Design review: a helical minibinder against an Alteromonadales N-acetyltransferase

The target is an N-acetyltransferase from Alteromonadales, and the sequence shown may be only one domain of it. Enzymes of this family move an acetyl group from acetyl-CoA onto an amine.

Target sequence: MISLRKMKADEYPAYCDYFIADYADDLAQNYGHSIEAATELAQQTLLSSLPDGIESKKHDLLCIELNSNSSKVIGYLWHSIKASDASTFIYDFYIEAQYRGSGYGKQALNQLENLLATVGIDQIKLRVAFNNQRALALYKEVGFAISGYNMSKKITAMTNNT

Starting binder, 90 residues: GSEEEEEEEEKEAYKAVLELLKVVAEYNKAEDDEDDEELKKAAKKIIELLEKHKKRGGQKFVDMVKGHPILKEQLKEKLDEEVLDKFGLN

A model of the two together, with the target as the first chain:
Amino acid sequence: MISLRKMKADEYPAYCDYFIADYADDLAQNYGHSIEAATELAQQTLLSSLPDGIESKKHDLLCIELNSNSSKVIGYLWHSIKASDASTFIYDFYIEAQYRGSGYGKQALNQLENLLATVGIDQIKLRVAFNNQRALALYKEVGFAISGYNMSKKITAMTNNT
Amino acid sequence: GSEEEEEEEEKEAYKAVLELLKVVAEYNKAEDDEDDEELKKAAKKIIELLEKHKKRGGQKFVDMVKGHPILKEQLKEKLDEEVLDKFGLN
């Protein structure tokens, strides 16, 4: 069992360290940035998205806490509410690798849905990379519907005229 | 040659994305403060930056924005569909 709760102010620096490393890896691997550029982009993305840090109004930074004797934070969920659309967008959803495959991700999303219902939000949106098959399978299991695909093709030019 | 030219274009696109992130920060701050004047200023700056960097042969810039999922989503939340279509952002 897990509890989904607001991140504490003293937990925010550790979240930032995790986010910067994790998002930089995504940018470097999936979008062709060097790790140095990806790290700077991740840092600036965090500062840009959260101008008041943990106190940023439309952003909800949550910890996923394992209900055990020691009460351990095993993951994070960052989402931003757009009240005009009655929707929220999940910017980041993470569970430590050793706790994956135990249903904790499903529990976290169910608790988020219950929380959102109390504040009049009726839609959760997200983006998942196609190569993240574990996350995609979880989202389908809990009832997310695919709204579309972003696709690309690199054109390889044959430039020789002999 | 063309490798040096492409590297310089990537450096310019990278700087442009960093500039854009700073103006998105201004927008988000103005939104949190419910400051309609600053919100309008930040929205205008975003569009001006997009126009500036697209005009300078900025396909590298547009590609970098597209490859930055969180930035792309924030722009989709802040800009009209007509503006997004103009810059190839959706």
């Amino acid at each position: 069992m897990i509890s989904l709760r607001k991140m504490k102010a003293d937990e925010y620096p550790a979240y930032c360290d995790y986010f910067i490393a994790d998002y930089a890896d995504d940018l470097a691997q999936n979008y062709g940035h060097s790790i140095e550029a990806a790290t700077e982009l991740a840092q600036q993305t965090l500062l840009s998205s959260l101008p008041d840090g943990i106190e940023s109004k439309k952003h909800d930074l949550l910890c996923i806490e394992l209900n055990s004797n020691s009460s351990k934070v095993i993951g994070y969920l960052w989402h931003s509410i757009k009240a005009s659309d009655a929707s929220t967008f999940i910017y980041d959803f993470y569970i430590e690798a050793q706790y994956r495959g135990s249903g904790y991700g499903k529990q976290a999303l169910n608790q988020l849905e219950n929380l959102l219902a109390t504040v009049g939000i009726d839609q959760i949106k997200l983006r998942v990379a196609f190569n993240n098959q574990r996350a995609l399978a979880l989202y389908k299991e809990v009832g997310f519907a695919i709204s579309g695909y972003n696709m690309s093709k690199k054109i390889t030019a044959m430039t020789n005229n002999t | 040659g063309s490798e040096e030219e492409e590297e310089e274009e990537e450096k310019e696109a990278y700087k442009a994305v960093l500039e854009l992130l700073k103006v998105v920060a201004e927008y988000n701050k103005a939104e949190d403060d419910e400051d309609d004047e600053e919100l309008k200023k930040a929205a205008k700056k975003i569009i001006e930056l997009l126009e500036k960097h697209k005009k300078r042969g900025g396909q590298k810039f547009v590609d970098m924005v597209k490859g930055h999922p969180i930035l792309k989503e924030q722009l989709k939340e802040k800009l009209d569909e007509e503006v997004l279509d103009k810059f190839g952002l959706n």

Everything here about structure and binding comes from a prediction model, so treat it as reasonable guesswork, not measurement.

The site has three parts. The target's helices offer Phe19, Tyr23, Leu27, Tyr31, Ala37, Glu40, Leu41, Gln44 and Thr45, a mix of greasy and polar surface. Beside them, strand residues Trp78, Phe89 and Tyr91 add an aromatic patch. At the far end, Ser48 leads into a loop with Pro51, acidic Asp52 and basic Lys57 and Lys58. In the starting model, the binder's helix 1 runs along the target's helices to that loop, while its helix 4 sits over Tyr23 and the aromatic patch. Each design below is compared with the incumbent, the best design so far.

1. The first design joins two swaps, G67V + I70L. Gly67, at the end of the binder's helix 3, only grazes the target's Leu27 and Tyr31. Ile70, in helix 4, sits against Phe19, Tyr23 and Thr45, and its backbone hydrogen-bonds to Tyr23. The pair is predicted to bind worse, so the starting design remains the incumbent. Yet Val67 rests on Tyr31, and Leu70 keeps the old contacts and adds Tyr91. The contacts don't explain the loss, and neither swap can be singled out.

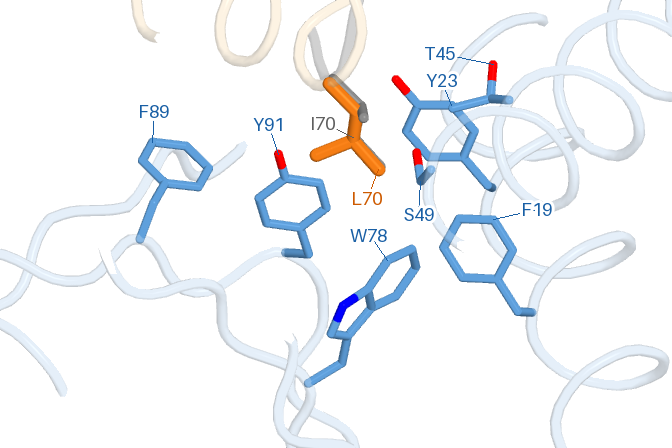
Close-up of I70L, with the old side chain in gray, the new one in orange and target residues including Phe19, Tyr23, Thr45 and Tyr91 in blue. Here and below, any dashes link polar atoms that lie close in one sampled model; some don't hold up in repeat predictions, and the text doesn't count them.

2. Next comes Y14F + E73H. Tyr14, in helix 1, touches the target's Ala37, Glu40 and Leu41 and hydrogen-bonds to Glu40; Glu73, in helix 4, lies against Phe89 and Tyr91. Together the swaps are predicted to be harmless but no gain, and they are not carried forward. Phe14 keeps the three neighbors without the hydrogen bond, and His73 still covers both aromatics. Probably the retained contact surface matters more here than the lost hydroxyl.

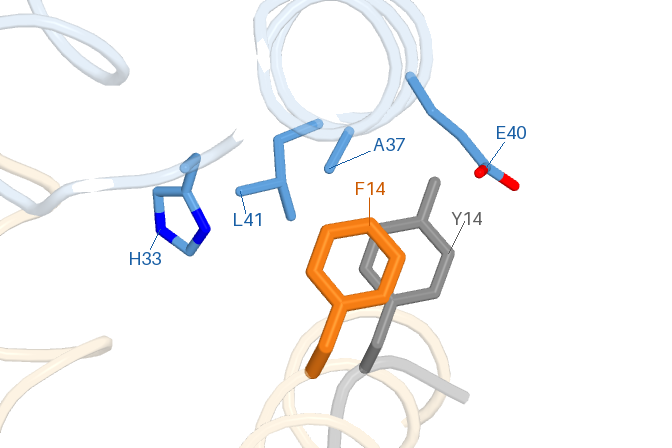
Close-up of Y14F beside the target's His33, Ala37, Glu40 and Leu41.

3. This design combines P69D + I70Y at the start of helix 4. Pro69 touches the target's Tyr23 and Tyr31, and Ile70 fills the spot described in the first design. The result is a much poorer predicted binder, and the incumbent stands. Asp69 trades its tyrosine contacts for a salt bridge with Arg127. Tyr70 reaches Trp78 and Tyr91 and hydrogen-bonds to the backbone of Tyr91, but the backbone bond to Tyr23 is gone. That loss may contribute, though the pair leaves the blame unassigned.

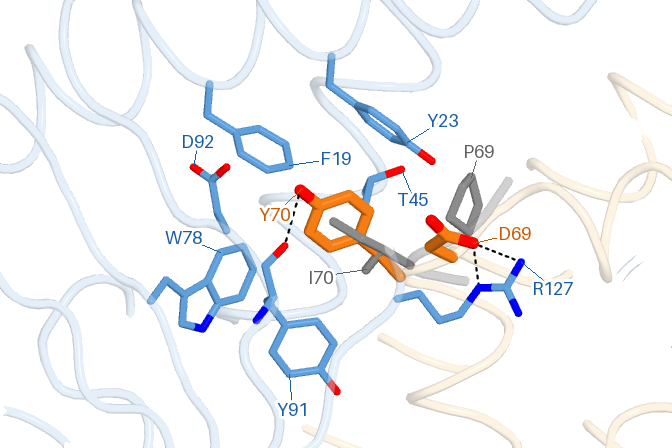
Close-up of I70Y and P69D near the target's Phe19, Tyr23, Trp78, Tyr91 and Arg127.

4. A single swap, A25Y, changes the middle of helix 1. Ala25 is small: it touches the target's Ser48, and its backbone hydrogen-bonds there. The new design comes out ahead in the prediction and becomes the incumbent, so Tyr25 is carried forward. The larger ring touches both Ser48 and Pro51, although the backbone bond is not seen in this model. The added contact with Pro51 is a likely source of the gain.

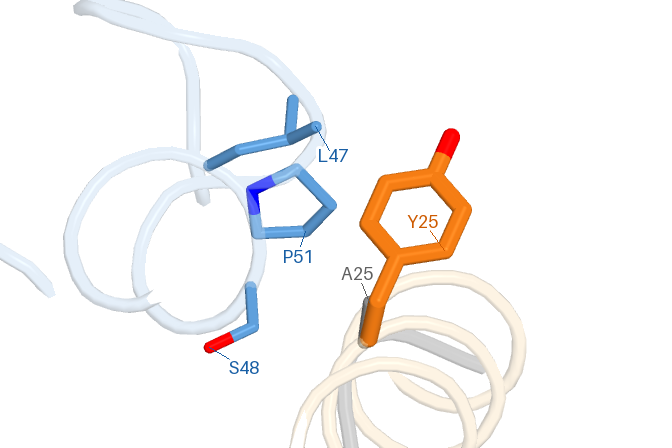
Close-up of A25Y against the target's Leu47, Ser48 and Pro51.

5. On top of Tyr25, this design adds E10Y + H68N. Glu10, early in helix 1, has no steady contact with the target. His68, in the loop before helix 4, touches Tyr23 and Thr45 and hydrogen-bonds to both. The pair is predicted to be helpful, and both swaps join the incumbent. Tyr10 now lies against the target's Tyr31 and His33 and hydrogen-bonds to His33. Asn68 keeps both hydrogen bonds and touches Tyr23 and Leu27. The new aromatic contact at position 10 plausibly helps, but the two swaps are not separated.

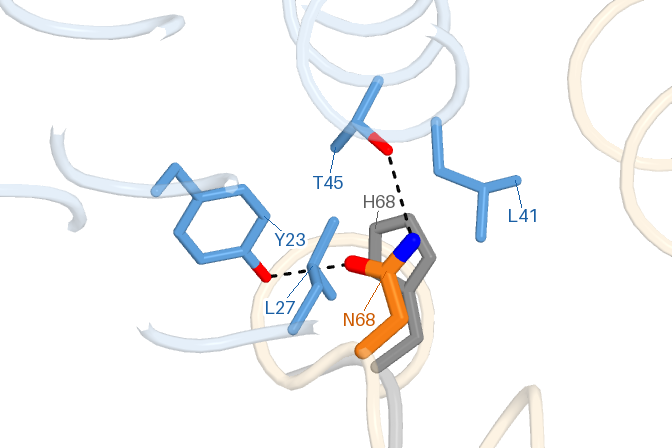
Close-up of H68N near the target's Tyr23, Leu27, Leu41 and Thr45.

6. Y14V + D32N alters helix 1 twice. In the incumbent, Tyr14 touches Ala37, Glu40 and Leu41 and hydrogen-bonds to Glu40 and to the backbone of Ala37. Asp32 sits near the target's Asp52, an unfavorable pairing of negative charges, while bonding with Lys57. The prediction puts this design level with the incumbent, which stays. Val14 loses nearly all of Tyr14's contacts, while Asn32 hydrogen-bonds to Asp52 and keeps its backbone bond to Lys57. Relief of the charge clash may offset what position 14 gives up.

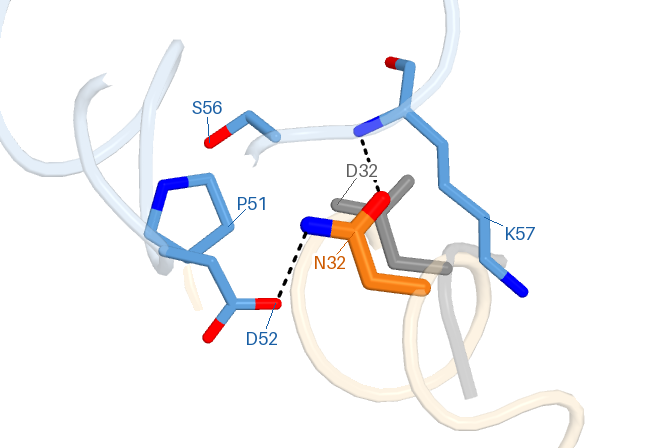
Close-up of D32N beside the target's Pro51, Asp52, Ser56 and Lys57.

7. Here the swaps are K60R + Q74Y. Lys60, in helix 3, just brushes the target's Tyr31, and Gln74, in helix 4, hydrogen-bonds to Tyr91. The design is predicted to be severely harmful to binding, and the incumbent is kept. The model no longer places the binder with any confidence, so there are no new contacts to interpret. Tyrosine is much bulkier than glutamine and may not fit at 74, whereas K60R preserves charge; still, the pair does not prove which swap is responsible.

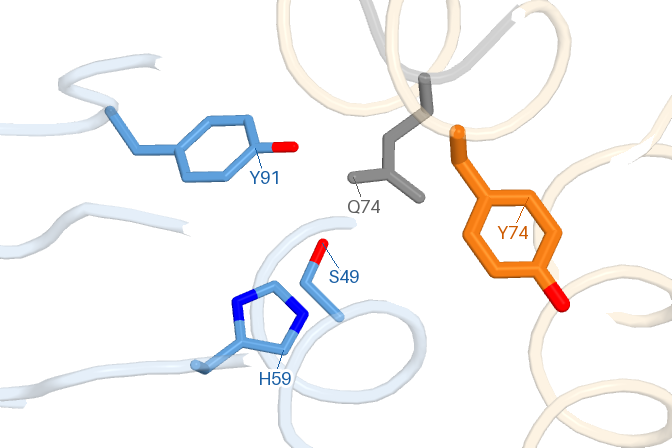
Close-up of Q74Y near the target's Ser49, His59 and Tyr91.

8. Y25F is tested alone. Tyr25 lies against the target's Leu47, Ser48 and Pro51, and its backbone hydrogen-bonds to Ser48. Removing the hydroxyl is predicted to make no real difference, and Tyr25 stays. Phe25 keeps every one of those contacts, which suggests that the ring's hydroxyl contributes little.

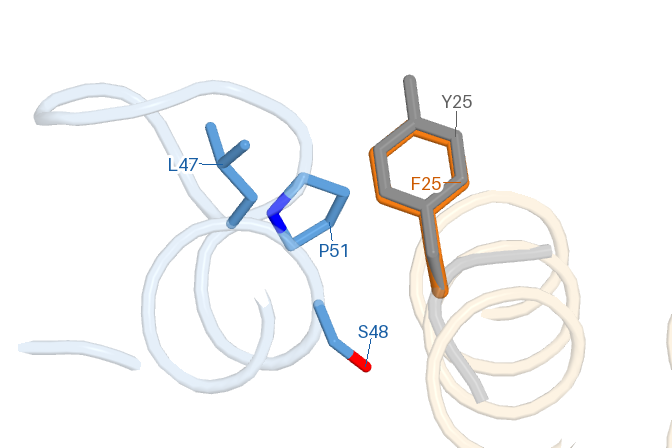
Close-up of Y25F against the target's Leu47, Ser48 and Pro51.

9. K29W + E77S touches both ends of the interface. Lys29, in helix 1, contacts Pro51 and Asp52 and forms a salt bridge with Asp52; Glu77, in helix 4, hydrogen-bonds to Tyr91. This design falls far behind in the prediction, leaving the incumbent in place. Again the binder has no reliable placement. Tryptophan cannot replace lysine's positive charge opposite Asp52, a plausible part of the failure, but E77S is present too.

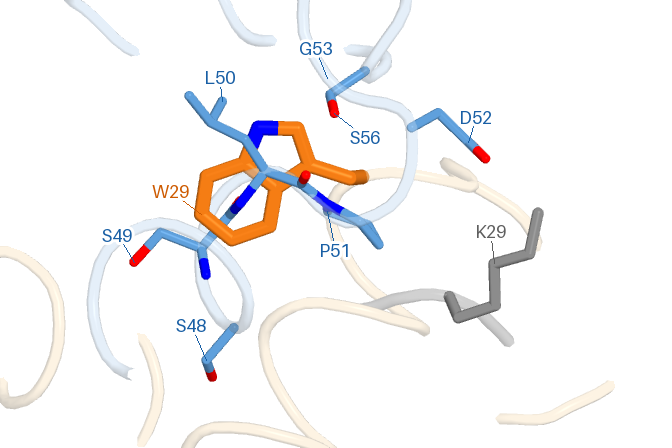
Close-up of K29W, laid onto the earlier design's pose, near the target's Ser48, Pro51, Asp52 and Ser56.

10. Y25G + E73R strips the side chain from position 25 and reverses the charge at 73, where Glu73 rests on Phe89 and Tyr91. The design is predicted to bind about as well as the incumbent, which is retained. Gly25 keeps only the backbone bond to Ser48. Arg73 still covers both aromatics, though it sits near the like-charged Lys125 of the target. Perhaps the surviving backbone bond limits the damage at 25; a compensating effect from Arg73 cannot be excluded.

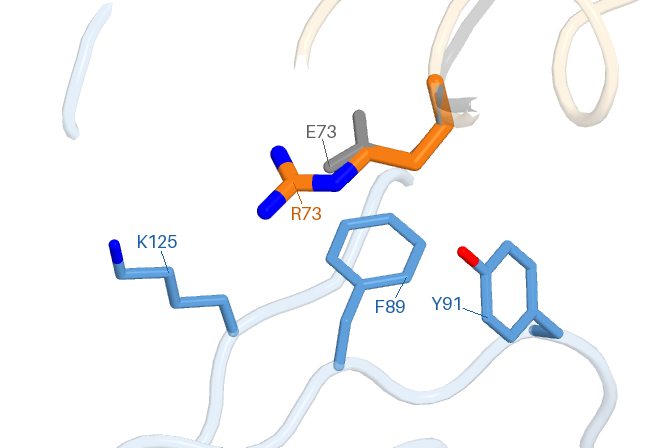
Close-up of E73R near the target's Phe89, Tyr91 and Lys125.

11. Y25S + E73R repeats the arginine with a small polar residue at 25, in place of the ring on Leu47, Ser48 and Pro51. No meaningful change is predicted, and the incumbent holds. Ser25 keeps its backbone bond to Ser48 and touches that residue, but loses Leu47 and Pro51. Arg73 behaves as before. A small residue at 25 seems tolerable, at least alongside Arg73.

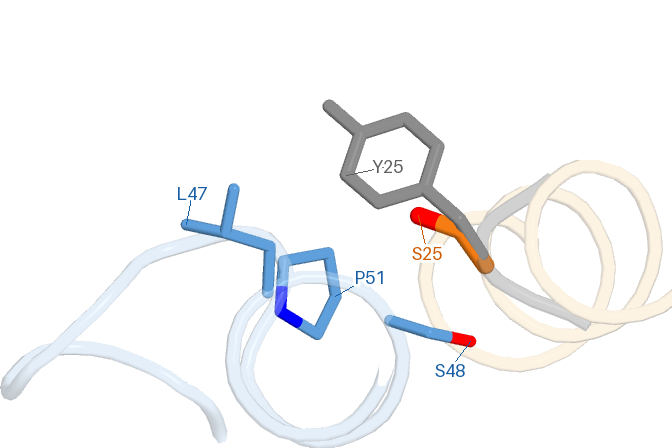
Close-up of Y25S against the target's Leu47, Ser48 and Pro51.

12. Y25F + G67H pairs the phenylalanine with a new side chain at Gly67, whose backbone hydrogen-bonds to the target's Asn30 in the incumbent. The combination is predicted to be harmless, without an advantage, so neither swap is kept. Phe25 retains its three neighbors but loses the backbone bond to Ser48. His67 gives up the bond to Asn30 and lies against Tyr31, a contact that may make up for it.

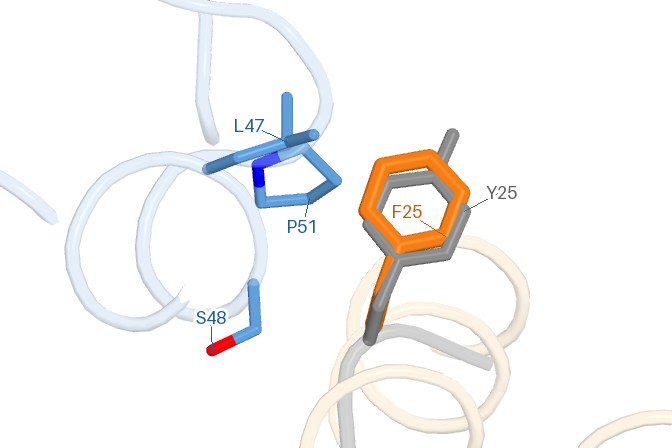
Close-up of Y25F, here combined with G67H, against the target's Leu47, Ser48 and Pro51.

13. Y10A + N28D removes the ring that touches Tyr31 and His33, and changes Asn28, which contacts Pro51 and hydrogen-bonds through its side chain to the backbone of Ser48. The design comes out behind in the prediction; the incumbent is unchanged. Ala10 has no steady contact, and Asp28 keeps Pro51 but not the bond to Ser48. Lost contact at both positions fits the poorer result, though their shares are unknown.

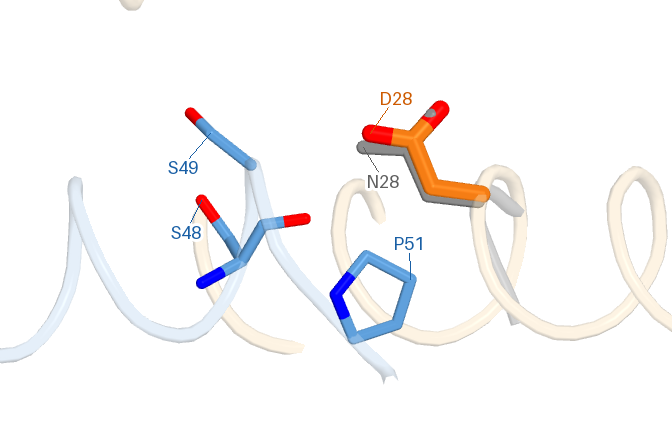
Close-up of N28D near the target's Ser48, Ser49 and Pro51.

14. V24I + D32E makes two conservative swaps in helix 1. Val24 only skims the target's Ser48, while Asp32 bonds with Lys57 and lies near Asp52. The outcome is predicted to be neutral, and the incumbent remains. Ile24 settles on Ser48. Glu32 gains a salt bridge with Lys57 and contacts Ser56 and Lys58, yet still faces Asp52. That remaining like-charge pairing may cancel some of the benefit.

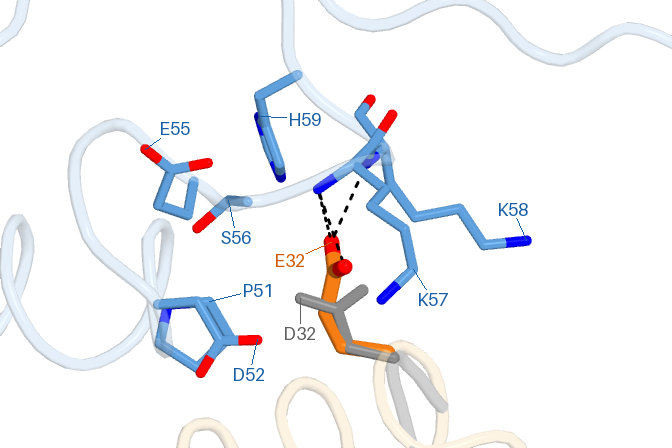
Close-up of D32E among the target's Asp52, Ser56, Lys57 and Lys58.

15. E31D + P69A shortens two side chains. Glu31 forms a salt bridge with the target's Lys58, and Pro69 touches Tyr23 and Arg127. By the prediction this is neither a better nor a poorer binder, and the incumbent stays. Asp31 preserves the salt bridge. Ala69 loses the side-chain contacts but gains a backbone hydrogen bond to Tyr23, which may balance them.

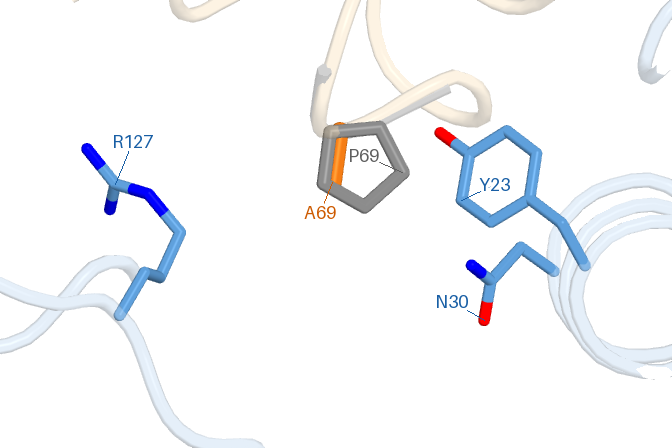
Close-up of P69A near the target's Tyr23, Asn30 and Arg127.

16. Y14R + E34K brings in two positive charges. Tyr14 has the contacts described in the sixth design, and Glu34, in the loop after helix 1, forms a salt bridge with Lys57. The pair is predicted to leave binding essentially unchanged, and is not adopted. Arg14 touches Ala37 and forms a salt bridge with Glu40, while Lys34 has no steady contact. The new charge pairing at 14 may compensate for the one lost at 34.

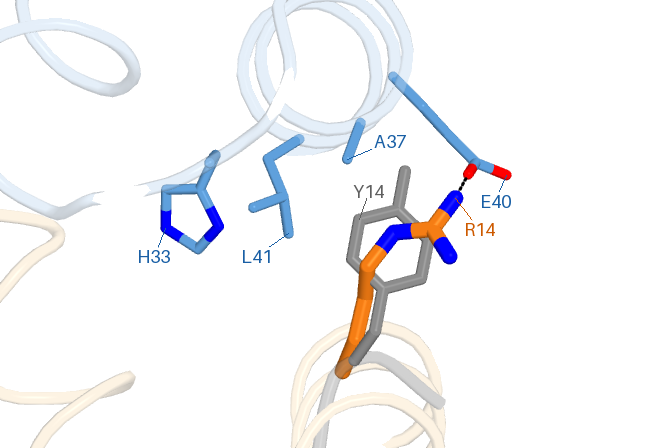
Close-up of Y14R beside the target's His33, Ala37, Glu40 and Leu41.

The overall best is therefore the incumbent from the fifth design: the starting binder with E10Y + A25Y + H68N. It is predicted to bind far better than the start.

Final binder: GSEEEEEEEYKEAYKAVLELLKVVYEYNKAEDDEDDEELKKAAKKIIELLEKHKKRGGQKFVDMVKGNPILKEQLKEKLDEEVLDKFGLN

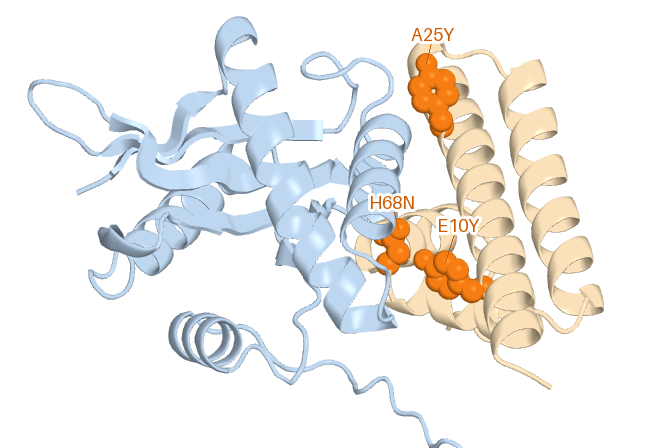
The whole final complex, with the target in pale blue, the binder in pale orange and the side chains that differ from the start as orange spheres.

What this target wants, as far as the predictions favor anything, is a binder held at both ends. Along helix 1, an aromatic at 10 suits Tyr31 and His33, though its gain and its removal each came with another swap. At 25, tyrosine improves on alanine and phenylalanine matches it; glycine and serine also hold level, but only alongside E73R, so a ring is favored rather than proven essential. Keep Lys29 opposite Asp52 and an acid at 31 opposite Lys58. Position 32 accepts aspartate, glutamate or asparagine, and position 14 tolerates varied side chains, at least in the pairs tried.

Around helix 4, the predictions favor a small polar asparagine at 68, isoleucine at 70 and glutamine at 74. Position 69 accepts proline or alanine, and 73 accepts glutamate, histidine or arginine over the aromatic patch. Be wary of tryptophan at 29, tyrosine at 74, and aspartate at 69 with tyrosine at 70. Each appeared in a badly failing pair, so testing those swaps singly would be the most informative next step.